# Reading a Binding Site Through Its Mutants: A Minibinder for a DUF7660 Protein

A tryptophan gives this site its character. It sits on a helix beside phenylalanines, forming a greasy patch, while a cluster of glutamates nearby supplies negative charge. A binder here has to satisfy both neighborhoods.

The target is a bacterial DUF7660 domain-containing protein.

Target sequence: MNLTEINKIKDKNDFLAFMDWIIKDFQNNRIEWENTDLLNYFEAIQSWIGDMEGFYQNTGQTEPKEVDWRFIATILIAAKFYE

The binder is a 94-residue minibinder.

Starting design: SEEKRERRRRVLERIAREIRRYIEKAEEEGSGVSEEALEALKEFLEYVEELLERKEYESDESYKEFVERLKELYLTHFKDDDEFMLMLLQVNRN

Structure prediction before any mutation:
């Protein structure tokens, strides 16, 4: 599964299904991950959140006003490869 | 810097792989991708491969142009496509 599900995440159960997917992706598809140790992953989360306005602007979206399950999933998948 | 150049190379290589996969799926029957969109994907892939071969991503201007062309491809042919949003999610940093 790729990220086709990001925009469909609405509630806790959707988020738990996403977490199952990303856990399996880390286990089975490690070569596609740029950030494979915990420190790098945390730093990637921080960096992407600091830069995130560009993403919403580039995709014609309004930046989220509140933290929700979709936003949490977005930052977790961004941190897979954001440098 | 060397870190920046290497980051850009990895981003371009990932995006080239994603575009290749997308083209393969789009050429299957029932994909729903228009002939025009498929042509745009192929042209964009050639452009990205040329950037990689010639290392033009080392230029800030050329890398910025790449990001703008990816954005235009998204807005023109693949608006709201989650795979293309993933690509745009990767290119926020210069």
């Amino acid at each position: 599964m790729n990220l086709t599900e990001i925009n469909k995440i609405k509630d806790k159960n959707d988020f738990l299904a996403f977490m199952d997917w990303i856990i399996k992706d880390f286990q089975n598809n490690r070569i596609e991950w740029e950030n494979t140790d915990l420190l790098n992953y945390f730093e990637a989360i921080q960096s992407w959140i600091g830069d995130m306005e560009g993403f919403y602007q580039n995709t014609g979206q309004t930046e989220p006003k509140e933290v929700d399950w979709r936003f949490i999933a977005t930052i977790l998948i961004a941190a897979k490869f954001y440098e | 810097s060397e870190e920046k150049r290497e980051r850009r190379r990895r981003v371009l290589e990932r995006i080239a792989r994603e575009i290749r996969r997308y083209i393969e799926k789009a050429e299957e029957e029932g994909s729903g991708v228009s002939e025009e969109a498929l042509e745009a994907l192929k042209e964009f892939l050639e452009y990205v491969e040329e950037l990689l071969e010639r290392k033009e991503y080392e230029s800030d201007e050329s890398y910025k142009e790449f990001v703008e062309r990816l954005k235009e491809l998204y807005l023109t042919h693949f608006k709201d496509d989650d795979e293309f949003m993933l690509m745009l999610l990767q290119v926020n940093r210069n």

The tryptophan is the target's Trp48, and its greasy neighbors include Phe55, Ala78 and Phe81. The binder's helix 4 covers them, with Leu89 at the center. Helix 1 runs a line of arginines past the target's Glu32, Glu34 and Glu83. Helix 3 adds Lys71 and Tyr74 near Asn58 and Thr59, and a loop after helix 4 brings in Asn92 and Arg93.

Every structure and every binding effect described here is computed from models; none has been tested by experiment.

Each mutant starts from the working design, the best version so far, and replaces it only if predicted to bind better.

## 1. R7M

Would ordering R7M give me a better binder than I have now? Arg7, on helix 1 of the binder, rests against the target's Glu83 without forming a salt bridge. The replacement swaps a charged side chain for a flexible, nonpolar one.

Result: No, an equivalent binder is predicted, so the working design stays as it is. Met7 still lies against Glu83. Since Arg7 has no modeled salt bridge to lose, the missing charge probably costs little.

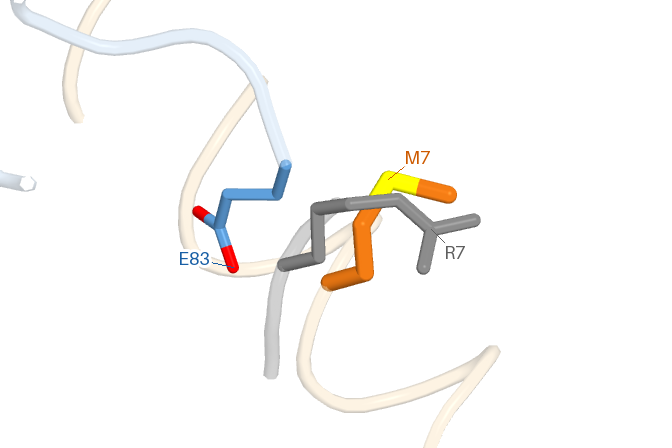
Close-up of R7M, with the old side chain in gray, the new one in orange and the target's Glu83 in blue. These views use one predicted model apiece and draw its polar contacts as dashes; the text goes by what most predictions agree on, which may be fewer bonds.

## 2. N92L

Briefly: N92L and binding? Asn92 sits in the binder's final loop. It contacts the target's Gly54, Phe55 and Tyr82, and its side chain hydrogen-bonds to the backbone of Phe55. Leucine is similar in size but cannot form that bond.

Result: The replacement is predicted to impair it, and the working design is kept. Leu92 makes only faint contact with Phe55, Asn58 and Tyr82. The likely cost is the loss of a polar side chain where the target offers a polar partner.

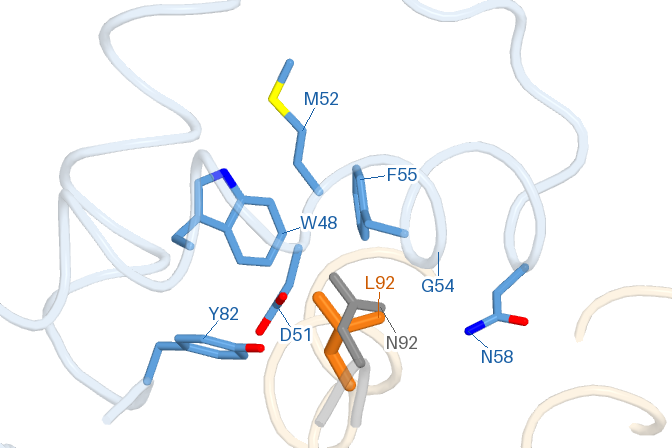
Close-up of N92L with the target's Trp48, Asp51, Met52, Gly54, Phe55, Asn58 and Tyr82.

## 3. R10Y

True or false: R10Y strengthens binding to the target. Arg10, on helix 1, forms salt bridges with two target residues, Glu34 and Glu83. Tyrosine brings an aromatic ring but no positive charge.

Result: False; binding is predicted to get much weaker, and Arg10 stays. The model gives no reliable placement for Tyr10, so its contacts can't be read. Losing the positive charge opposite two glutamates is a plausible cause.

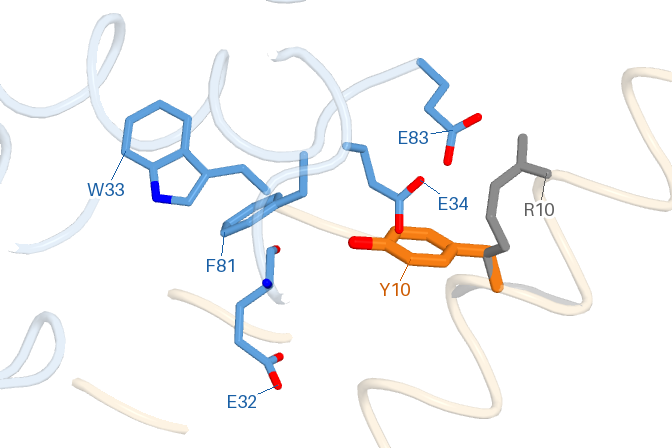
Close-up of R10Y laid onto the earlier design's pose, with the target's Glu32, Trp33, Glu34, Phe81 and Glu83.

## 4. L86M

Would L86M disrupt binding to the target? Leu86 is on helix 4 and contacts the target's Leu3. The replacement trades one nonpolar side chain for a longer, more flexible one.

Result: No, binding looks undisturbed in the prediction, and the working design does not change. Met86 keeps Leu3 and also reaches Ile77 and Phe81. Those extra contacts bring no predicted gain, perhaps because both side chains suit a greasy surface.

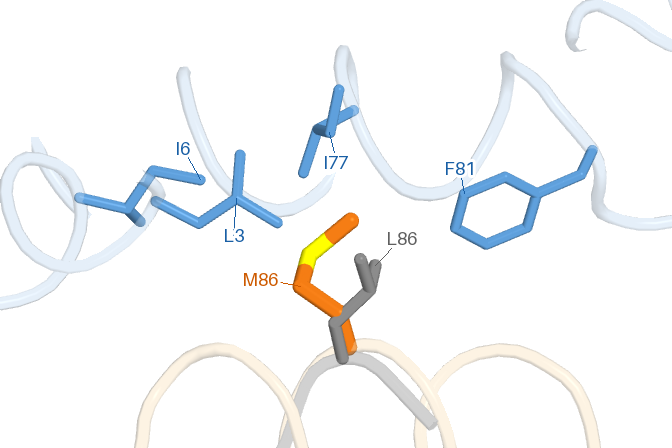
Close-up of L86M with the target's Leu3, Ile6, Ile77 and Phe81.

## 5. N92M

Would ordering N92M give me a better binder than I have now? This returns to loop residue Asn92, with its contacts to the target's Gly54, Phe55 and Tyr82 and its hydrogen bond to the Phe55 backbone. Methionine is longer than asparagine and nonpolar.

Result: No, a much worse binder is predicted, and Asn92 remains. Met92 has no dependable modeled position. As with leucine, the loss of asparagine's polar group is the likeliest problem.

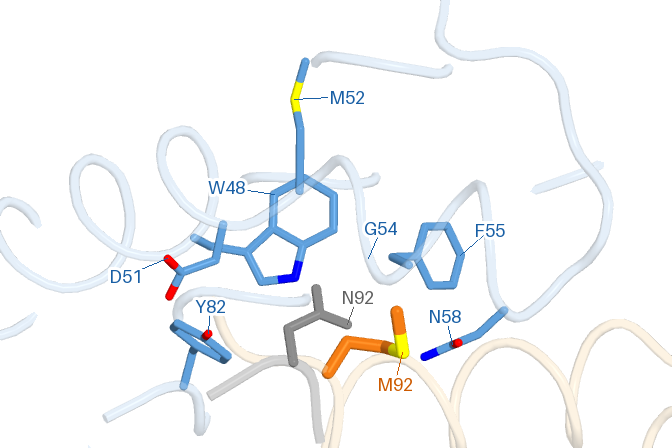
Close-up of N92M laid onto the earlier design's pose, with the target's Trp48, Asp51, Met52, Gly54, Phe55, Asn58 and Tyr82.

## 6. R21K and R93Q

Briefly: R21K with R93Q, and binding? Arg21, on helix 1, makes a salt bridge with the target's Glu32. Arg93, in the final loop, is far busier: it pairs with Asp51, hydrogen-bonds to Ser47 and the Glu83 backbone, and lies against Tyr82 and Glu83. Its own backbone also bonds to Tyr82.

Result: No effect is predicted, and neither replacement is carried forward. Lys21 finds no lasting partner, and Gln93 only grazes Gly54 and Asn58. The contacts don't explain how so much can be lost at so little predicted cost.

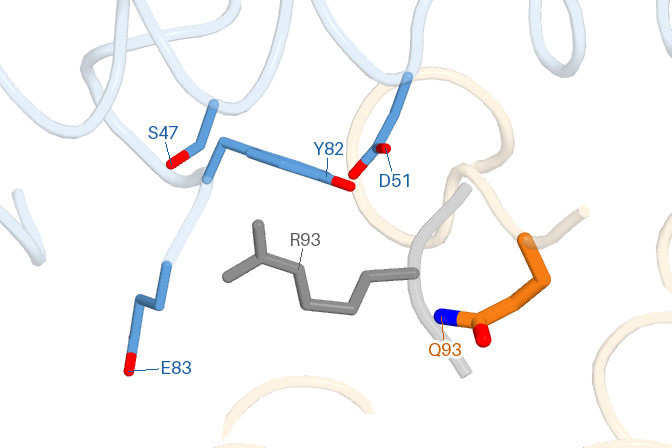
Close-up of R93Q with the target's Ser47, Asp51, Tyr82 and Glu83.

## 7. R93W

True or false: R93W strengthens binding to the target. Here Arg93 changes alone, putting its salt bridge with the target's Asp51 and its contacts around Ser47, Tyr82 and Glu83 at stake. Tryptophan is bulky, aromatic and uncharged.

Result: False; binding is predicted to become far weaker, so Arg93 stays. The modeled position of Trp93 is too uncertain to interpret. Glutamine also lacks the charge yet is tolerated alongside R21K, so tryptophan's bulk is the more likely fault.

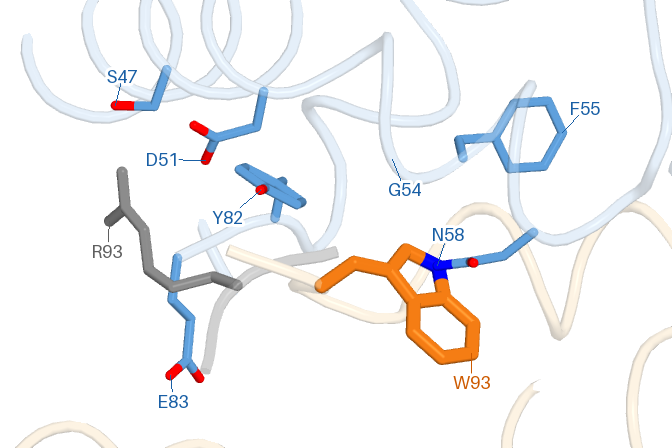
Close-up of R93W laid onto the earlier design's pose, with the target's Ser47, Asp51, Gly54, Phe55, Asn58, Tyr82 and Glu83.

## 8. L88M

Would L88M disrupt binding to the target? Leu88, on helix 4, touches only Thr59 of the target. Methionine keeps the nonpolar character and adds length and flexibility.

Result: No, it is predicted to enhance binding by a large margin, and L88M joins the working design. Met88 contacts Phe55 and Asn58 as well as Thr59. A longer nonpolar side chain probably covers this surface better. Nearby, Asn92 picks up Trp48 and Asp51 but gives up its bond to the Phe55 backbone.

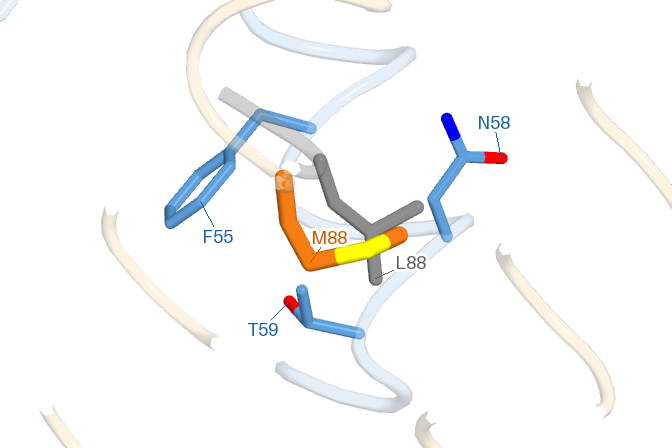
Close-up of L88M with the target's Phe55, Asn58 and Thr59.

## 9. L89D

Would ordering L89D give me a better binder than I have now? Leu89 lies at the heart of helix 4's contact surface, against the target's Trp48, Phe55, Ala78 and Phe81. Its backbone also hydrogen-bonds to Trp48. Aspartate is shorter and negatively charged.

Result: No, a worse binder is predicted, and Leu89 is retained. Asp89 gains a side-chain hydrogen bond to Trp48 and still touches Phe55 and Phe81, but loses Ala78. One bond probably doesn't repay placing a charge in a greasy patch.

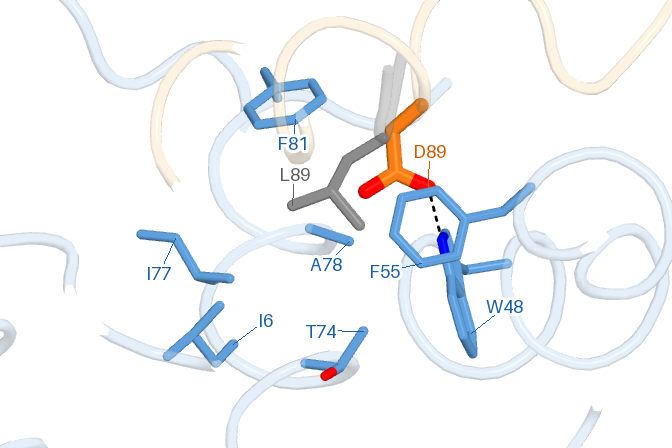
Close-up of L89D with the target's Ile6, Trp48, Phe55, Thr74, Ile77, Ala78 and Phe81.

## 10. Y74Q and Q90N

Briefly: Y74Q with Q90N, and binding? Tyr74, on helix 3, lies against the target's Thr59. Gln90, on helix 4, lies against Phe81. The first replacement removes an aromatic ring; the second shortens a polar side chain.

Result: The pair is predicted to impair it severely, and the working design is unchanged. Neither new side chain can be placed with confidence. Lost aromatic surface and lost reach are both possible causes, but this mutant can't separate them.

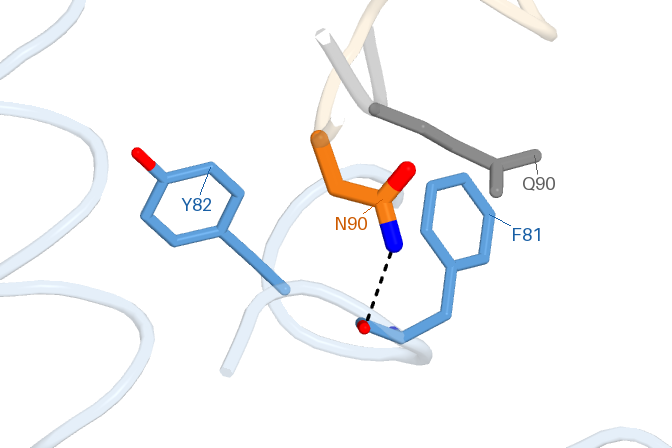
Close-up of Q90N with the target's Phe81 and Tyr82.

## 11. L86Q and R93D

True or false: L86Q with R93D strengthens binding to the target. In the working design, helix 4's Leu86 contacts the target's Ile77, while loop residue Arg93 pairs with Asp51 and bonds to the Glu83 backbone. One replacement introduces polarity; the other reverses a charge.

Result: False; much weaker binding is predicted, and both original residues stay. Gln86 bonds to the Thr4 backbone, while Asp93 holds no stable contact. A negative charge near Asp51 and Glu83 is a plausible liability, though L86Q may share the blame.

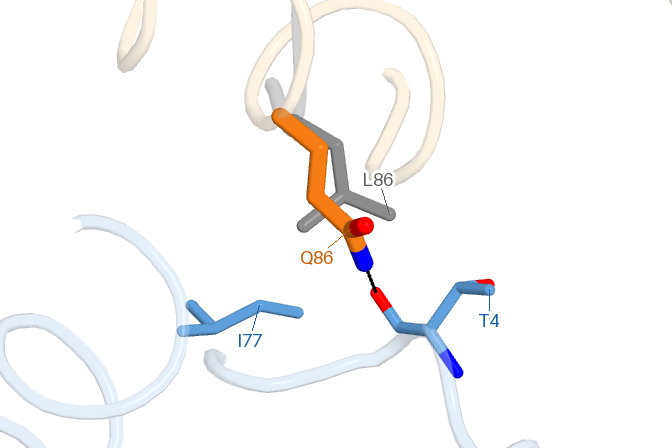
Close-up of L86Q with the target's Thr4 and Ile77.

## 12. R14L and D82N

Would R14L with D82N disrupt binding to the target? Arg14, on helix 1, has salt bridges with the target's Glu34 and Glu83 and also touches Phe81. Asp82, on helix 4, hydrogen-bonds to Asn7. Both replacements remove charge.

Result: No, binding is predicted to be about as good as before, but the working design is not updated. Leu14 keeps Phe81, and Asn82 touches Leu3 and Glu5 while bonding to the Ile6 backbone. Those contacts may offset the lost salt bridges, though the two effects can't be divided.

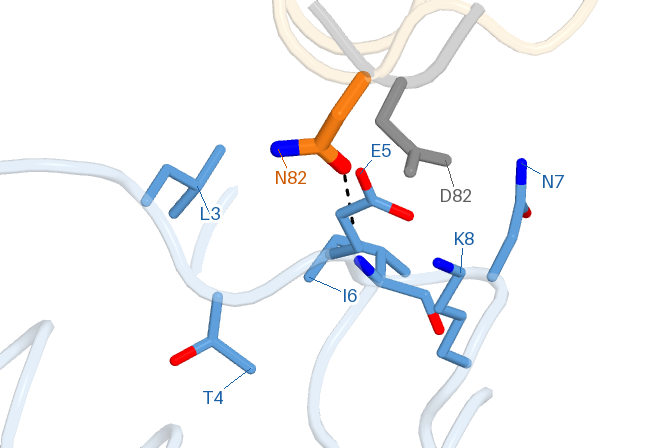
Close-up of D82N with the target's Leu3, Thr4, Glu5, Ile6, Asn7 and Lys8.

## 13. E18F and K71I

Would ordering E18F with K71I give me a better binder than I have now? Glu18, on helix 1, has no steady contact with the target. Lys71, on helix 3, lies against Asn58. Both replacements put nonpolar side chains where charged ones were.

Result: Yes, a better binder is predicted, and both replacements enter the working design. Phe18 still doesn't touch the target, while Ile71 keeps Asn58. Removing charge at position 71 may help, but the gain belongs to the pair and can't be assigned to either change.

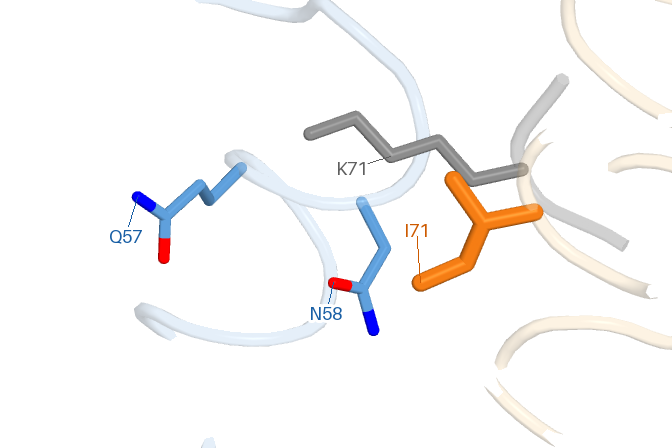
Close-up of K71I with the target's Gln57 and Asn58.

## 14. I71H

Briefly: I71H and binding? The newly installed Ile71, on helix 3, lies against the target's Asn58. Histidine is a polar ring that can hydrogen-bond, which isoleucine's side chain cannot.

Result: The replacement is predicted to impair it badly, and Ile71 stays. His71 keeps Asn58 and even bonds to it, so its own contacts don't explain the drop. Histidine lacks the aliphatic chain that isoleucine and lysine share, which may matter here.

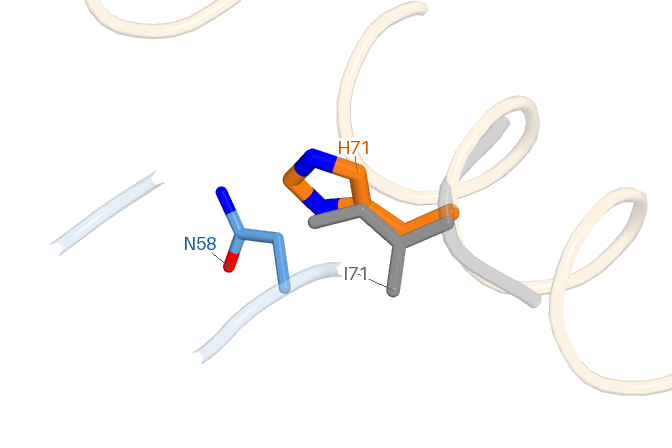
Close-up of I71H with the target's Asn58.

## 15. Y74F and E83Y

True or false: Y74F with E83Y strengthens binding to the target. The binder's Tyr74 touches Thr59, and its Glu83, on helix 4, touches Thr4. The first replacement removes only a hydroxyl; the second exchanges a negative charge for an aromatic ring.

Result: False; binding is predicted to get weaker, and the working design holds. Phe74 and Tyr83 keep the same partners as the residues they replace. The direct contacts give no clear reason, and the loss can't be pinned on either change.

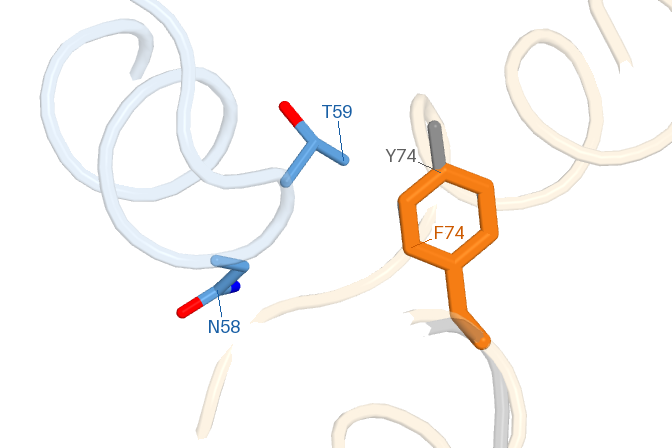
Close-up of Y74F with the target's Asn58 and Thr59.

## 16. D82L and V91H

Would D82L with V91H disrupt binding to the target? Asp82, at helix 4, touches the target's Thr4 and Asn7 and hydrogen-bonds to Asn7. Val91, in the loop, just brushes Asn58. The mutant makes the first position nonpolar and the second polar.

Result: Yes, binding is predicted to be strongly disrupted, and neither replacement is kept. Both new side chains lack a trustworthy position. Leucine can't replace Asp82's hydrogen bond, a likely handicap, but V91H could contribute too.

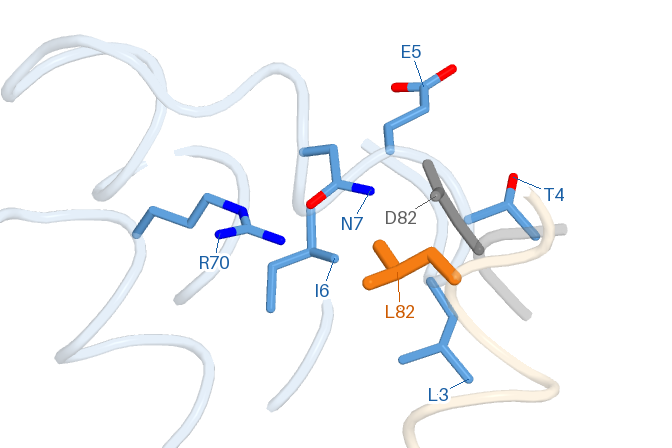
Close-up of D82L laid onto the earlier design's pose, with the target's Leu3, Thr4, Glu5, Ile6, Asn7 and Arg70.

## 17. E83T and V91Y

Would ordering E83T with V91Y give me a better binder than I have now? The binder's Glu83 rests on the target's Thr4, and Val91 brushes Asn58. Threonine is smaller and uncharged; tyrosine is much larger than valine.

Result: No, a far worse binder is predicted, and the working design stands. Thr83 keeps Thr4, and Tyr91's backbone bonds to Asn58. These contacts don't account for the size of the drop, and the two changes remain entangled.

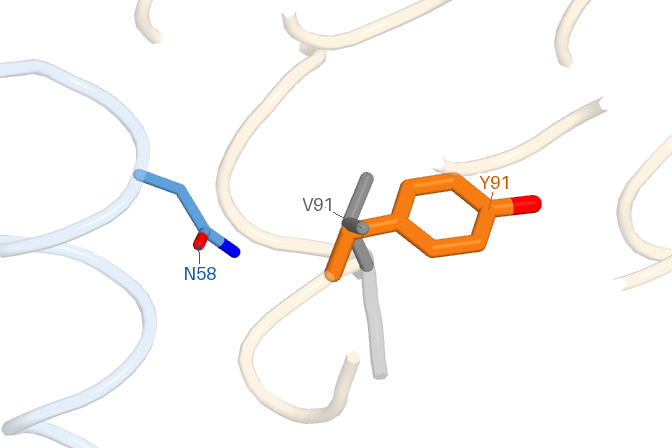
Close-up of V91Y with the target's Asn58.

## The final design

The best design overall carries L88M, E18F and K71I, and is predicted to bind far better than the starting design.

Final design: SEEKRERRRRVLERIARFIRRYIEKAEEEGSGVSEEALEALKEFLEYVEELLERKEYESDESYKEFVERLIELYLTHFKDDDEFMLMMLQVNRN

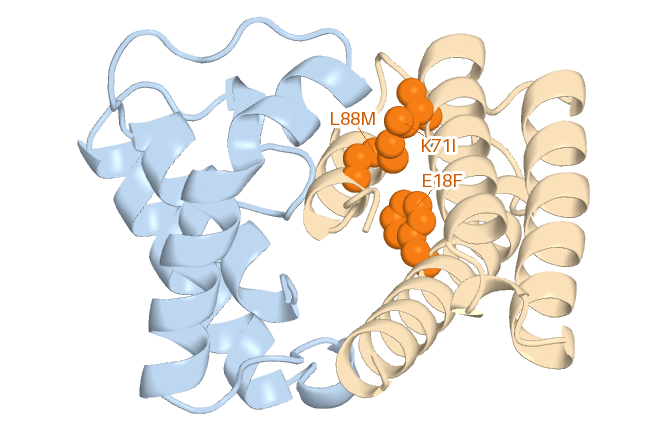
The whole final complex, with the target in pale blue, the binder in pale orange and the side chains that differ from the start as orange spheres.

## What this target wants from a binder

The predictions favor a nonpolar helix 4 over the target's Trp48, Phe55 and Phe81. Position 89 should stay greasy, since aspartate weakens binding there. Position 88 suits methionine, the clearest single gain. Position 86 accepts leucine or methionine; glutamine is suspect, though tested only beside R93D.

Opposite the target's glutamates, a positive charge at position 10 looks important. Positions 7, 14 and 21 seem more forgiving, although 14 and 21 were changed only alongside other residues.

In the loop, asparagine is the best choice tried at position 92, where leucine and methionine both fail in the predictions. At 93, arginine is a sound default and glutamine may be tolerated; avoid tryptophan, and be wary of aspartate.

On helix 3, isoleucine is favored at position 71, with its benefit shared with E18F, and histidine should be avoided. Keep Tyr74, Asp82, Glu83, Gln90 and Val91 unless there is good reason to change them. Most mutants touching them are predicted to do worse, but always in pairs, so the evidence for each alone is weak. D82N, tolerated beside R14L, hints that position 82 needs a polar side chain more than a charged one.